Engineer: The target is thiamine-phosphate synthase from a Fulvivirga species: MSKDDIRLCLVTDETMYKDEDHLAHIVSSAVAGGVTMVQLREKTADTKSKIRKGLLLKKVLYTSSVPLIINDDVEVALTVDAEGVHLGQSDMPVNEARKLLGKDKIIGISVESKAHAIEANSLPVDYVGLSPVFQTGTKKDIATPLHLEGVREITELSHHHAMGIGGIHLQNAAEVVRAGADGIAVVSYLMQATDVKEAARCMKEAIEKECI

The starting binder is a nanobody: EVQLLESGGGLVQAGDSLRLSCAASGRTDDILAMGWFRQAPGKEREFVAAIILIVDITYYADSVKGRFTISRDNAKNTVYLQMNSLKPEDTAIYYCAAHTFTRIGSVRYRGSYGYWGQGTQVTVSS

Backbone model:
Amino acid sequence: MSKDDIRLCLVTDETMYKDEDHLAHIVSSAVAGGVTMVQLREKTADTKSKIRKGLLLKKVLYTSSVPLIINDDVEVALTVDAEGVHLGQSDMPVNEARKLLGKDKIIGISVESKAHAIEANSLPVDYVGLSPVFQTGTKKDIATPLHLEGVREITELSHHHAMGIGGIHLQNAAEVVRAGADGIAVVSYLMQATDVKEAARCMKEAIEKECI
Amino acid sequence: EVQLLESGGGLVQAGDSLRLSCAASGRTDDILAMGWFRQAPGKEREFVAAIILIVDITYYADSVKGRFTISRDNAKNTVYLQMNSLKPEDTAIYYCAAHTFTRIGSVRYRGSYGYWGQGTQVTVSS
Repeated sequence: MSKDDIRLCLVTDETMYKDEDHLAHIVSSAVAGGVTMVQLREKTADTKSKIRKGLLLKKVLYTSSVPLIINDDVEVALTVDAEGVHLGQSDMPVNEARKLLGKDKIIGISVESKAHAIEANSLPVDYVGLSPVFQTGTKKDIATPLHLEGVREITELSHHHAMGIGGIHLQNAAEVVRAGADGIAVVSYLMQATDVKEAARCMKEAIEKECI
Repeated sequence: EVQLLESGGGLVQAGDSLRLSCAASGRTDDILAMGWFRQAPGKEREFVAAIILIVDITYYADSVKGRFTISRDNAKNTVYLQMNSLKPEDTAIYYCAAHTFTRIGSVRYRGSYGYWGQGTQVTVSS
């Protein structure tokens, strides 16, 4: 995996599409616009539904070489033969996931603090997800936003490539990359875009001007 | 309940081709993937090929890539294994297997498969 793989990630949300055809259309359009990674994130779906959607997206992504990442569920990733997983701090431990997935699959882990970033430096992961970068109105949970200073601090000490996520849209994405992130992940910016392809192209262009 | 019936085995010479068939019957709506495994005398059953039925994605063991092709008949619950350029080391009992949503795991792993056929012998003489 290269840092270019995490340049622009689409993370799906089950509340932002109507059906499987709509999901496939969004993902296909996002890839056509320059998305470099797709993460299937389904918080309420049962395992059978996650497998069906994972297989659908593997077919959509087949010709583009864009990796499919499964959120949380290592067993689903194994079943659909996804390119990797993204794990939170309370999910399966990274070392266990690496044993199940092998050395060639992508593993990303959420990092919410400097302490998490320091711990991740000794873990067999391919990237860290800096979460959340900005405050969002829908995320009233416990996690304190990192802000740009947090992104800078973590990317300076992290041994892994870093992808910013949380509250990122076109107006603030360049700042996240300028602060040290190698890429960004978005949900609603793409999932709810009127023209998903054009939204992806605009975002990709904005952040690539800041990548050295 | 899923029942699997293999056919098409036999004795051939090195370099020949052979086509195996596997017909699935019973509760076939829950089948995620169908696969072929093989077992040579004194060895463990090993993965050969698989196809995920919903999306027609195929998988092959490295030892058979380029020589074997798995396919399906859309009108029937039947999968085929076309085996070309056969070698003496391909000699084995070939088993058809079905992976249903009742198990989770890679299509390459025999433990992911809950239903198995009786097997058909393929013998390749030098």

Numbering each chain sequentially, how does the binder sit?

Analyst: It lies against a mostly helical patch. In CDR2, its Ile52 and Val55 meet target Leu55, as does Leu32 from CDR1. Val55 also reaches target Lys59, Ile57 rests on Lys58, and Tyr59 on Asp81. In CDR3, Phe101 covers target Lys48 and Ile51, Ile104 touches Thr47 and Glu75, and the Gly105 backbone hydrogen-bonds to Thr79. All structures and outcomes here are computed predictions, untested by experiment.

Engineer: If you try I57F in the binder, what do you anticipate for binding?

Analyst: A predicted decline. Ile57 lies against target Lys58, whose long hydrocarbon stem suits an aliphatic partner. Phenylalanine yields no reliable pose, perhaps because its ring fits poorly there. The start remains the working design.

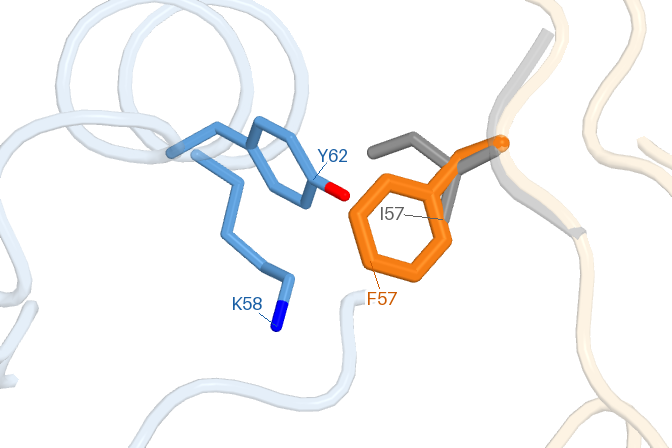
I57F overlaid on the earlier pose, with the old side chain gray, the new one orange, and target Lys58 and Tyr62 blue. Only one of the repeated predictions is pictured each time, with dashes for its possible hydrogen bonds; a bond that most other predictions lack is treated as absent in the text.

Engineer: Is it true that G105K leaves binding unaffected?

Analyst: No, predicted binding drops sharply. The backbone bond from Gly105 to target Thr79 probably needs a close approach that a long side chain obstructs. With lysine, the binder cannot be placed confidently.

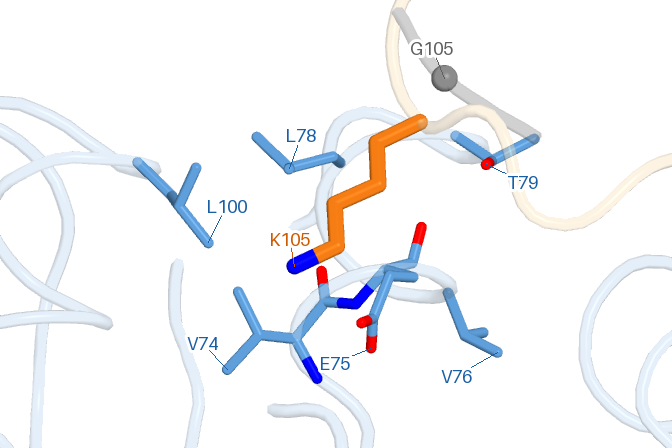
G105K overlaid on the earlier pose, near target Glu75, Leu78 and Thr79.

Engineer: Does I57V cost us anything?

Analyst: Yes, some predicted binding is lost, and the pose becomes uncertain. Valine is one carbon shorter and may not reach target Lys58 as well. With phenylalanine also falling short, hydrophobicity alone seems insufficient here.

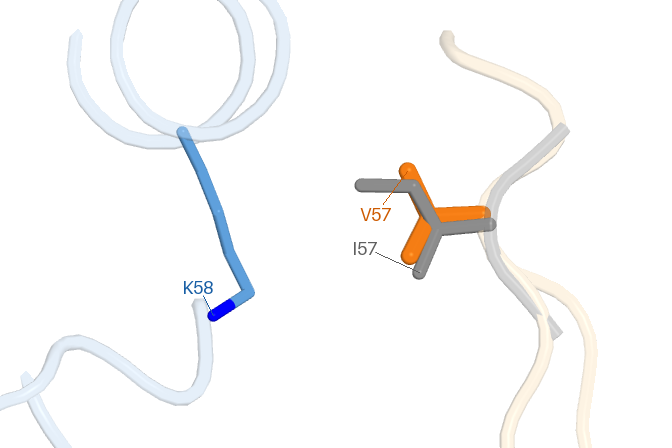
I57V beside target Lys58.

Engineer: Is the Y59F variant a stronger binder than the working design, or a weaker one?

Analyst: Weaker, by prediction, with no dependable pose. Tyr59 rests on target Asp81, and this substitution removes only its hydroxyl. That polar tip may suit an acidic neighbour, although no hydrogen bond is modelled between them.

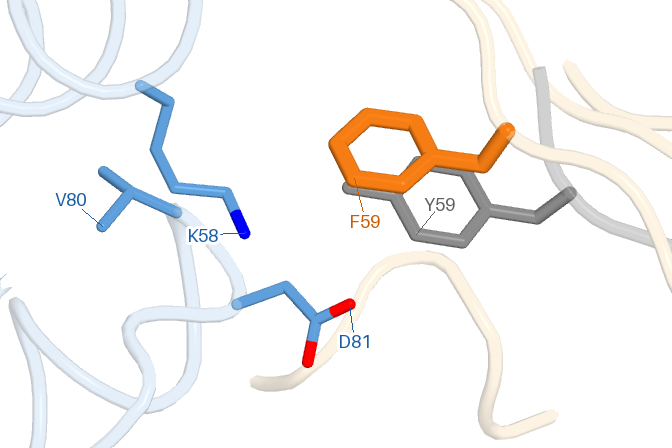
Y59F with target Lys58, Val80 and Asp81.

Engineer: What would you expect from I52V and F101W together?

Analyst: A predicted improvement, and both enter the working design. Val52 keeps the contact with target Leu55. Trp101 retains target Lys48 and Ile51 and adds Arg52, plausibly because a broader ring covers more of those long side chains. Binder Ile54 now meets target Leu55 and Ile57 reaches Lys59, while Ile104 leaves Thr47. Neither substitution can be credited alone.

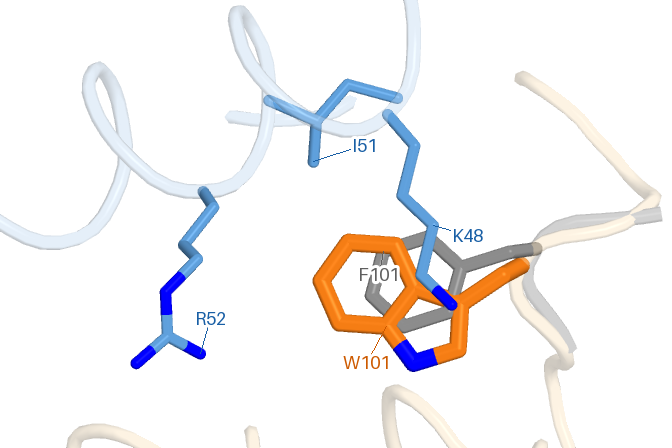
F101W with target Lys48, Ile51 and Arg52.

Engineer: Would I54L leave binding as it is?

Analyst: No, modelled binding rises, so Leu54 is carried forward. Isoleucine at this CDR2 position packs only against target Leu55, whereas leucine also engages Arg52 and Leu56. Branching farther from the backbone apparently lets the same atoms spread across more of the helix.

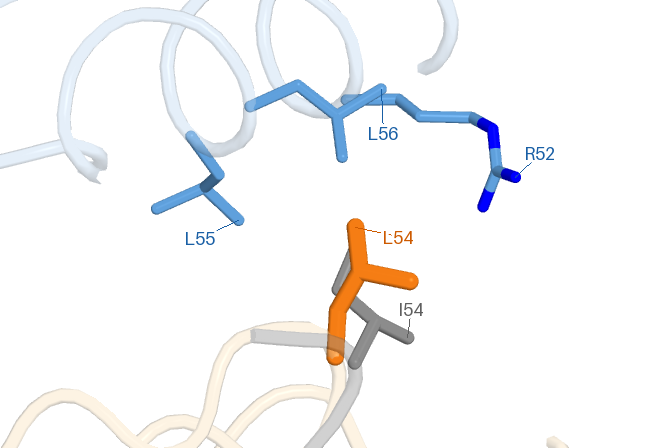
I54L with target Arg52, Leu55 and Leu56.

Engineer: Is there a price for L32I?

Analyst: Yes, predicted binding falls. In the working design, Leu32 only grazes target Ile51 and Thr79; isoleucine grazes Leu55 instead. Binder Ile104 regains target Thr47, but Val55 loses a backbone hydrogen bond to Lys59, and Ile57 leaves Lys58 and Lys59. This CDR1 residue may help position the neighbouring loops.

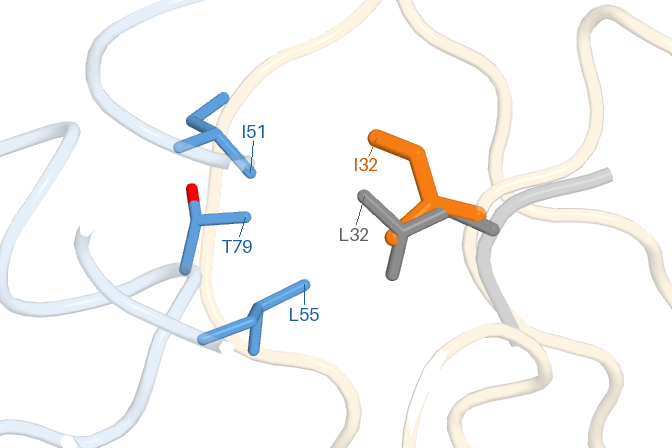
L32I with target Ile51, Leu55 and Thr79.

Engineer: Does L32G make a stronger binder or a weaker one?

Analyst: A much weaker one, as computed, without a trustworthy pose. Leucine's faint contacts with target Ile51 and Thr79 hardly explain so large a loss. Glycine may leave a cavity or loosen the loop.

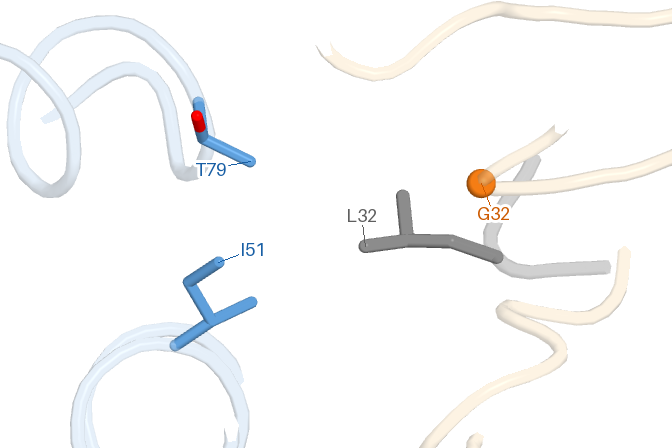
L32G with target Ile51 and Thr79.

Engineer: What do you anticipate from L54I with Y59L?

Analyst: A steep predicted decline, with no credible pose. Binder position 54 reverts to the residue with narrower coverage of the target helix, and position 59 loses the ring that rests on target Asp81. The earlier design with Ile54 does hold a pose, which implicates Y59L, perhaps because leucine offers the aspartate neither tyrosine's ring nor its hydroxyl.

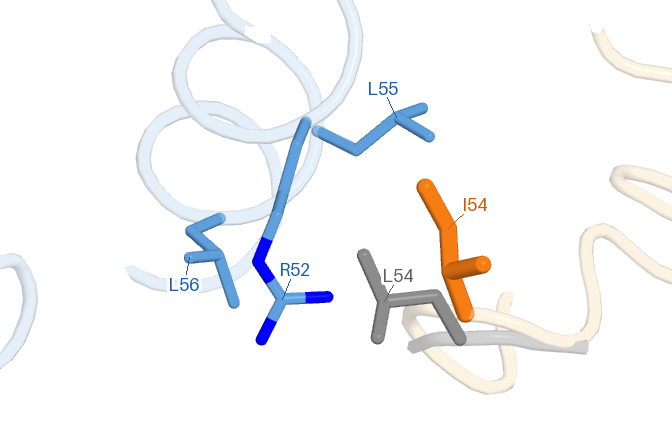
L54I overlaid on the earlier pose, with target Arg52, Leu55 and Leu56.

Engineer: Is binding indifferent to I57R?

Analyst: No, it is predicted to drop heavily, and the placement becomes unreliable. Ile57 sits against target Lys58 and Lys59, so arginine brings positive charge to an already positive patch. Repulsion is a reasonable guess.

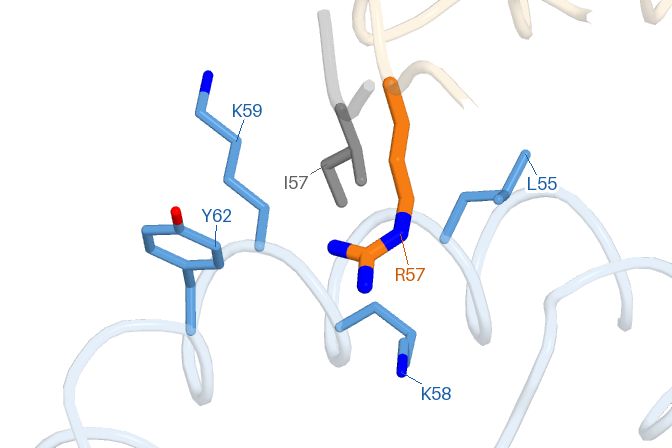
I57R with target Leu55, Lys58, Lys59 and Tyr62.

Engineer: Do V52L and S106T together cost us binding?

Analyst: Yes, a great deal in the prediction. Binder residue 52 gives up target Leu55 and merely brushes Val80. In CDR3, Thr106 packs against target Leu78, where serine only skims Leu78 and Thr79. Meanwhile, binder Leu54 loses target Arg52, and Val55's hydrogen bond and Ile57's contact with Lys59 both disappear. CDR2 seems displaced, though either substitution could be responsible.

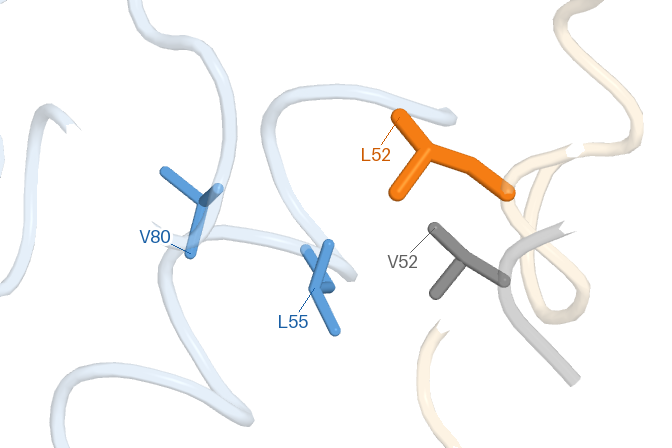
V52L with target Leu55 and Val80.

Engineer: Which describes L54G with S106Q, stronger or weaker?

Analyst: Far weaker, according to the prediction, and no pose is convincing. Glycine removes the side chain covering target Arg52, Leu55 and Leu56, while glutamine adds bulk near target Leu78 and Thr79. Lost packing is a plausible cause, but the effects cannot be separated.

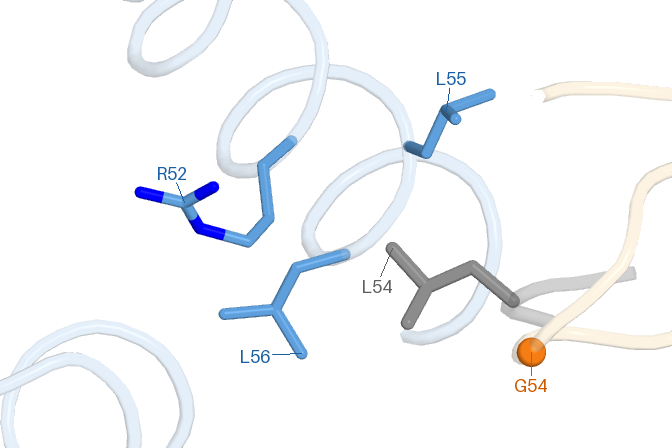
L54G with target Arg52, Leu55 and Leu56.

Engineer: If you try I57L, what happens to binding?

Analyst: It is expected to decline. Leucine keeps target Lys58 and Lys59, and binder Ser106 gains a backbone-to-backbone hydrogen bond with target Leu78. However, binder Leu54 comes off target Leu55. The altered branching may shift CDR2 enough to outweigh the new bond.

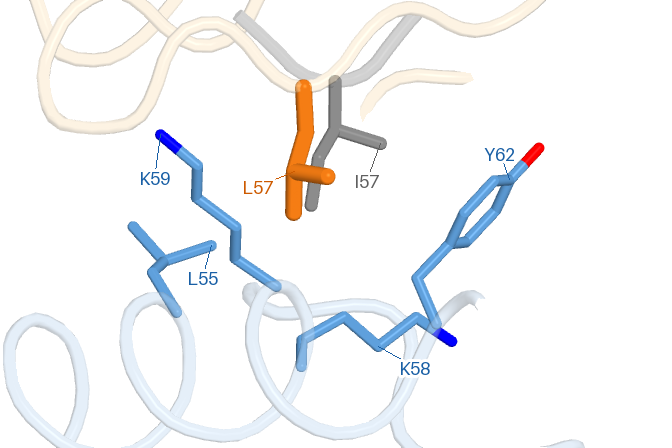
I57L with target Leu55, Lys58, Lys59 and Tyr62.

Engineer: Is it true that Y59R makes no difference?

Analyst: No, computed binding drops a long way. Arginine might look a natural partner for target Asp81, yet no secure pose emerges. Taken with phenylalanine and leucine, this suggests the site prefers tyrosine's combination of ring and hydroxyl.

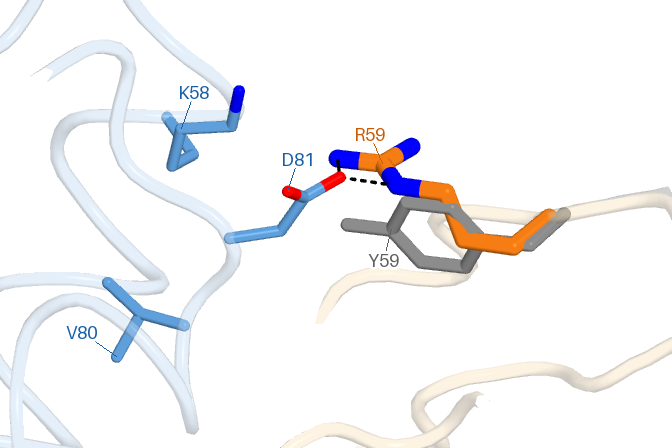
Y59R with target Lys58, Val80 and Asp81.

Engineer: Do we give up anything with G105Y?

Analyst: Yes, the predicted loss is large, and the pose is again in doubt. Tyrosine and lysine differ chemically, but both add bulk where the binder's backbone bonds to target Thr79. Lack of room would account for both results.

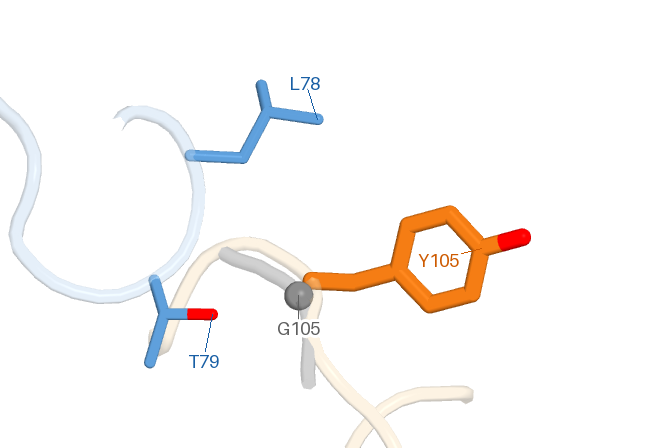
G105Y with target Leu78 and Thr79.

Engineer: Does I104T come out stronger or weaker than the working design?

Analyst: Stronger, by prediction, and it joins the working design. Ile104 simply packs against target Glu75. Threonine keeps that packing and adds a hydrogen bond, giving the carboxylate a polar partner. That likely outweighs binder Ile57 losing touch with target Lys59.

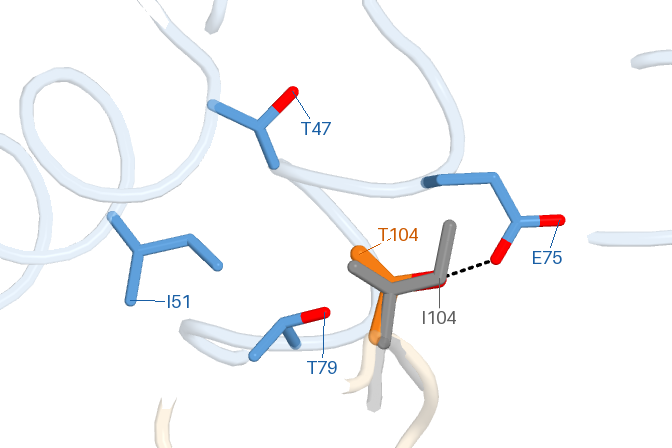
I104T with target Thr47, Ile51, Glu75 and Thr79.

Engineer: What outcome do you expect for L54S with S106N?

Analyst: A large predicted decline. Asn106 improves on serine's faint contacts, hydrogen-bonding to target Asp81 and the Leu78 backbone. But Ser54 only grazes target Leu55, where leucine covers Arg52, Leu55 and Leu56, and binder Trp101 loses Arg52 too. The new bonds apparently cannot repay the lost packing, though neither substitution is tested alone.

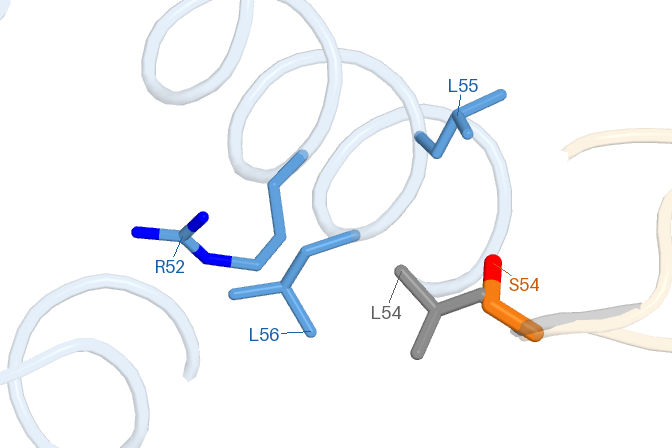
L54S with target Arg52, Leu55 and Leu56.

Engineer: Which design comes out best overall?

Analyst: The one carrying I52V, I54L, F101W and I104T, which has a confidently modelled interface and is predicted to bind far better than the start.

Its sequence is: EVQLLESGGGLVQAGDSLRLSCAASGRTDDILAMGWFRQAPGKEREFVAAIVLLVDITYYADSVKGRFTISRDNAKNTVYLQMNSLKPEDTAIYYCAAHTWTRTGSVRYRGSYGYWGQGTQVTVSS

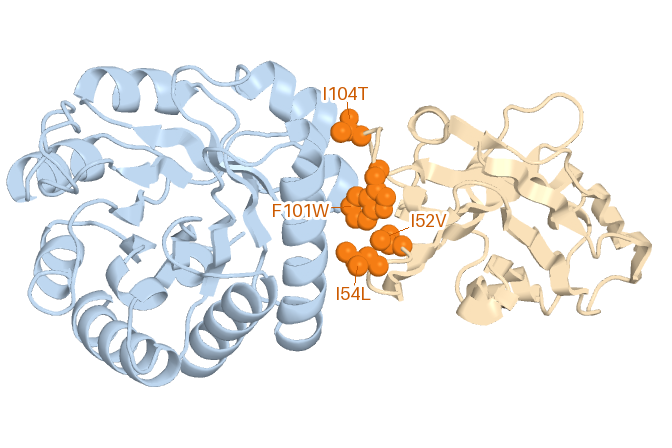
The final complex, with the target pale blue, the binder pale orange, and side chains that differ from the start as orange spheres.

Engineer: So what does this target want from a binder?

Analyst: The predictions favor closely fitted nonpolar packing around target Leu55. Binder Leu54 spans target Arg52, Leu55 and Leu56, with Val52 and Val55 packing alongside. Trp101 spreads its ring over target Lys48, Ile51, Arg52 and Leu55, although its benefit is seen only together with Val52. Shape matters as much as hydrophobicity: leucine is preferred at binder position 32, by target Ile51, and isoleucine at 57, against target Lys58.

At the acidic residues, the predictions favor hydroxyl-bearing partners, with binder Thr104 bonding to target Glu75 and Tyr59 resting on Asp81. Binder position 105 is best left as glycine, with its backbone bonded to target Thr79.

They disfavor bulk at binder position 105, arginine at 57 or 59, and removing the side chain at 32. Variants that shrink residue 54 while changing 106 also fare poorly, and extra hydrogen bonds near target Leu78 do not rescue designs that lose packing on Leu55.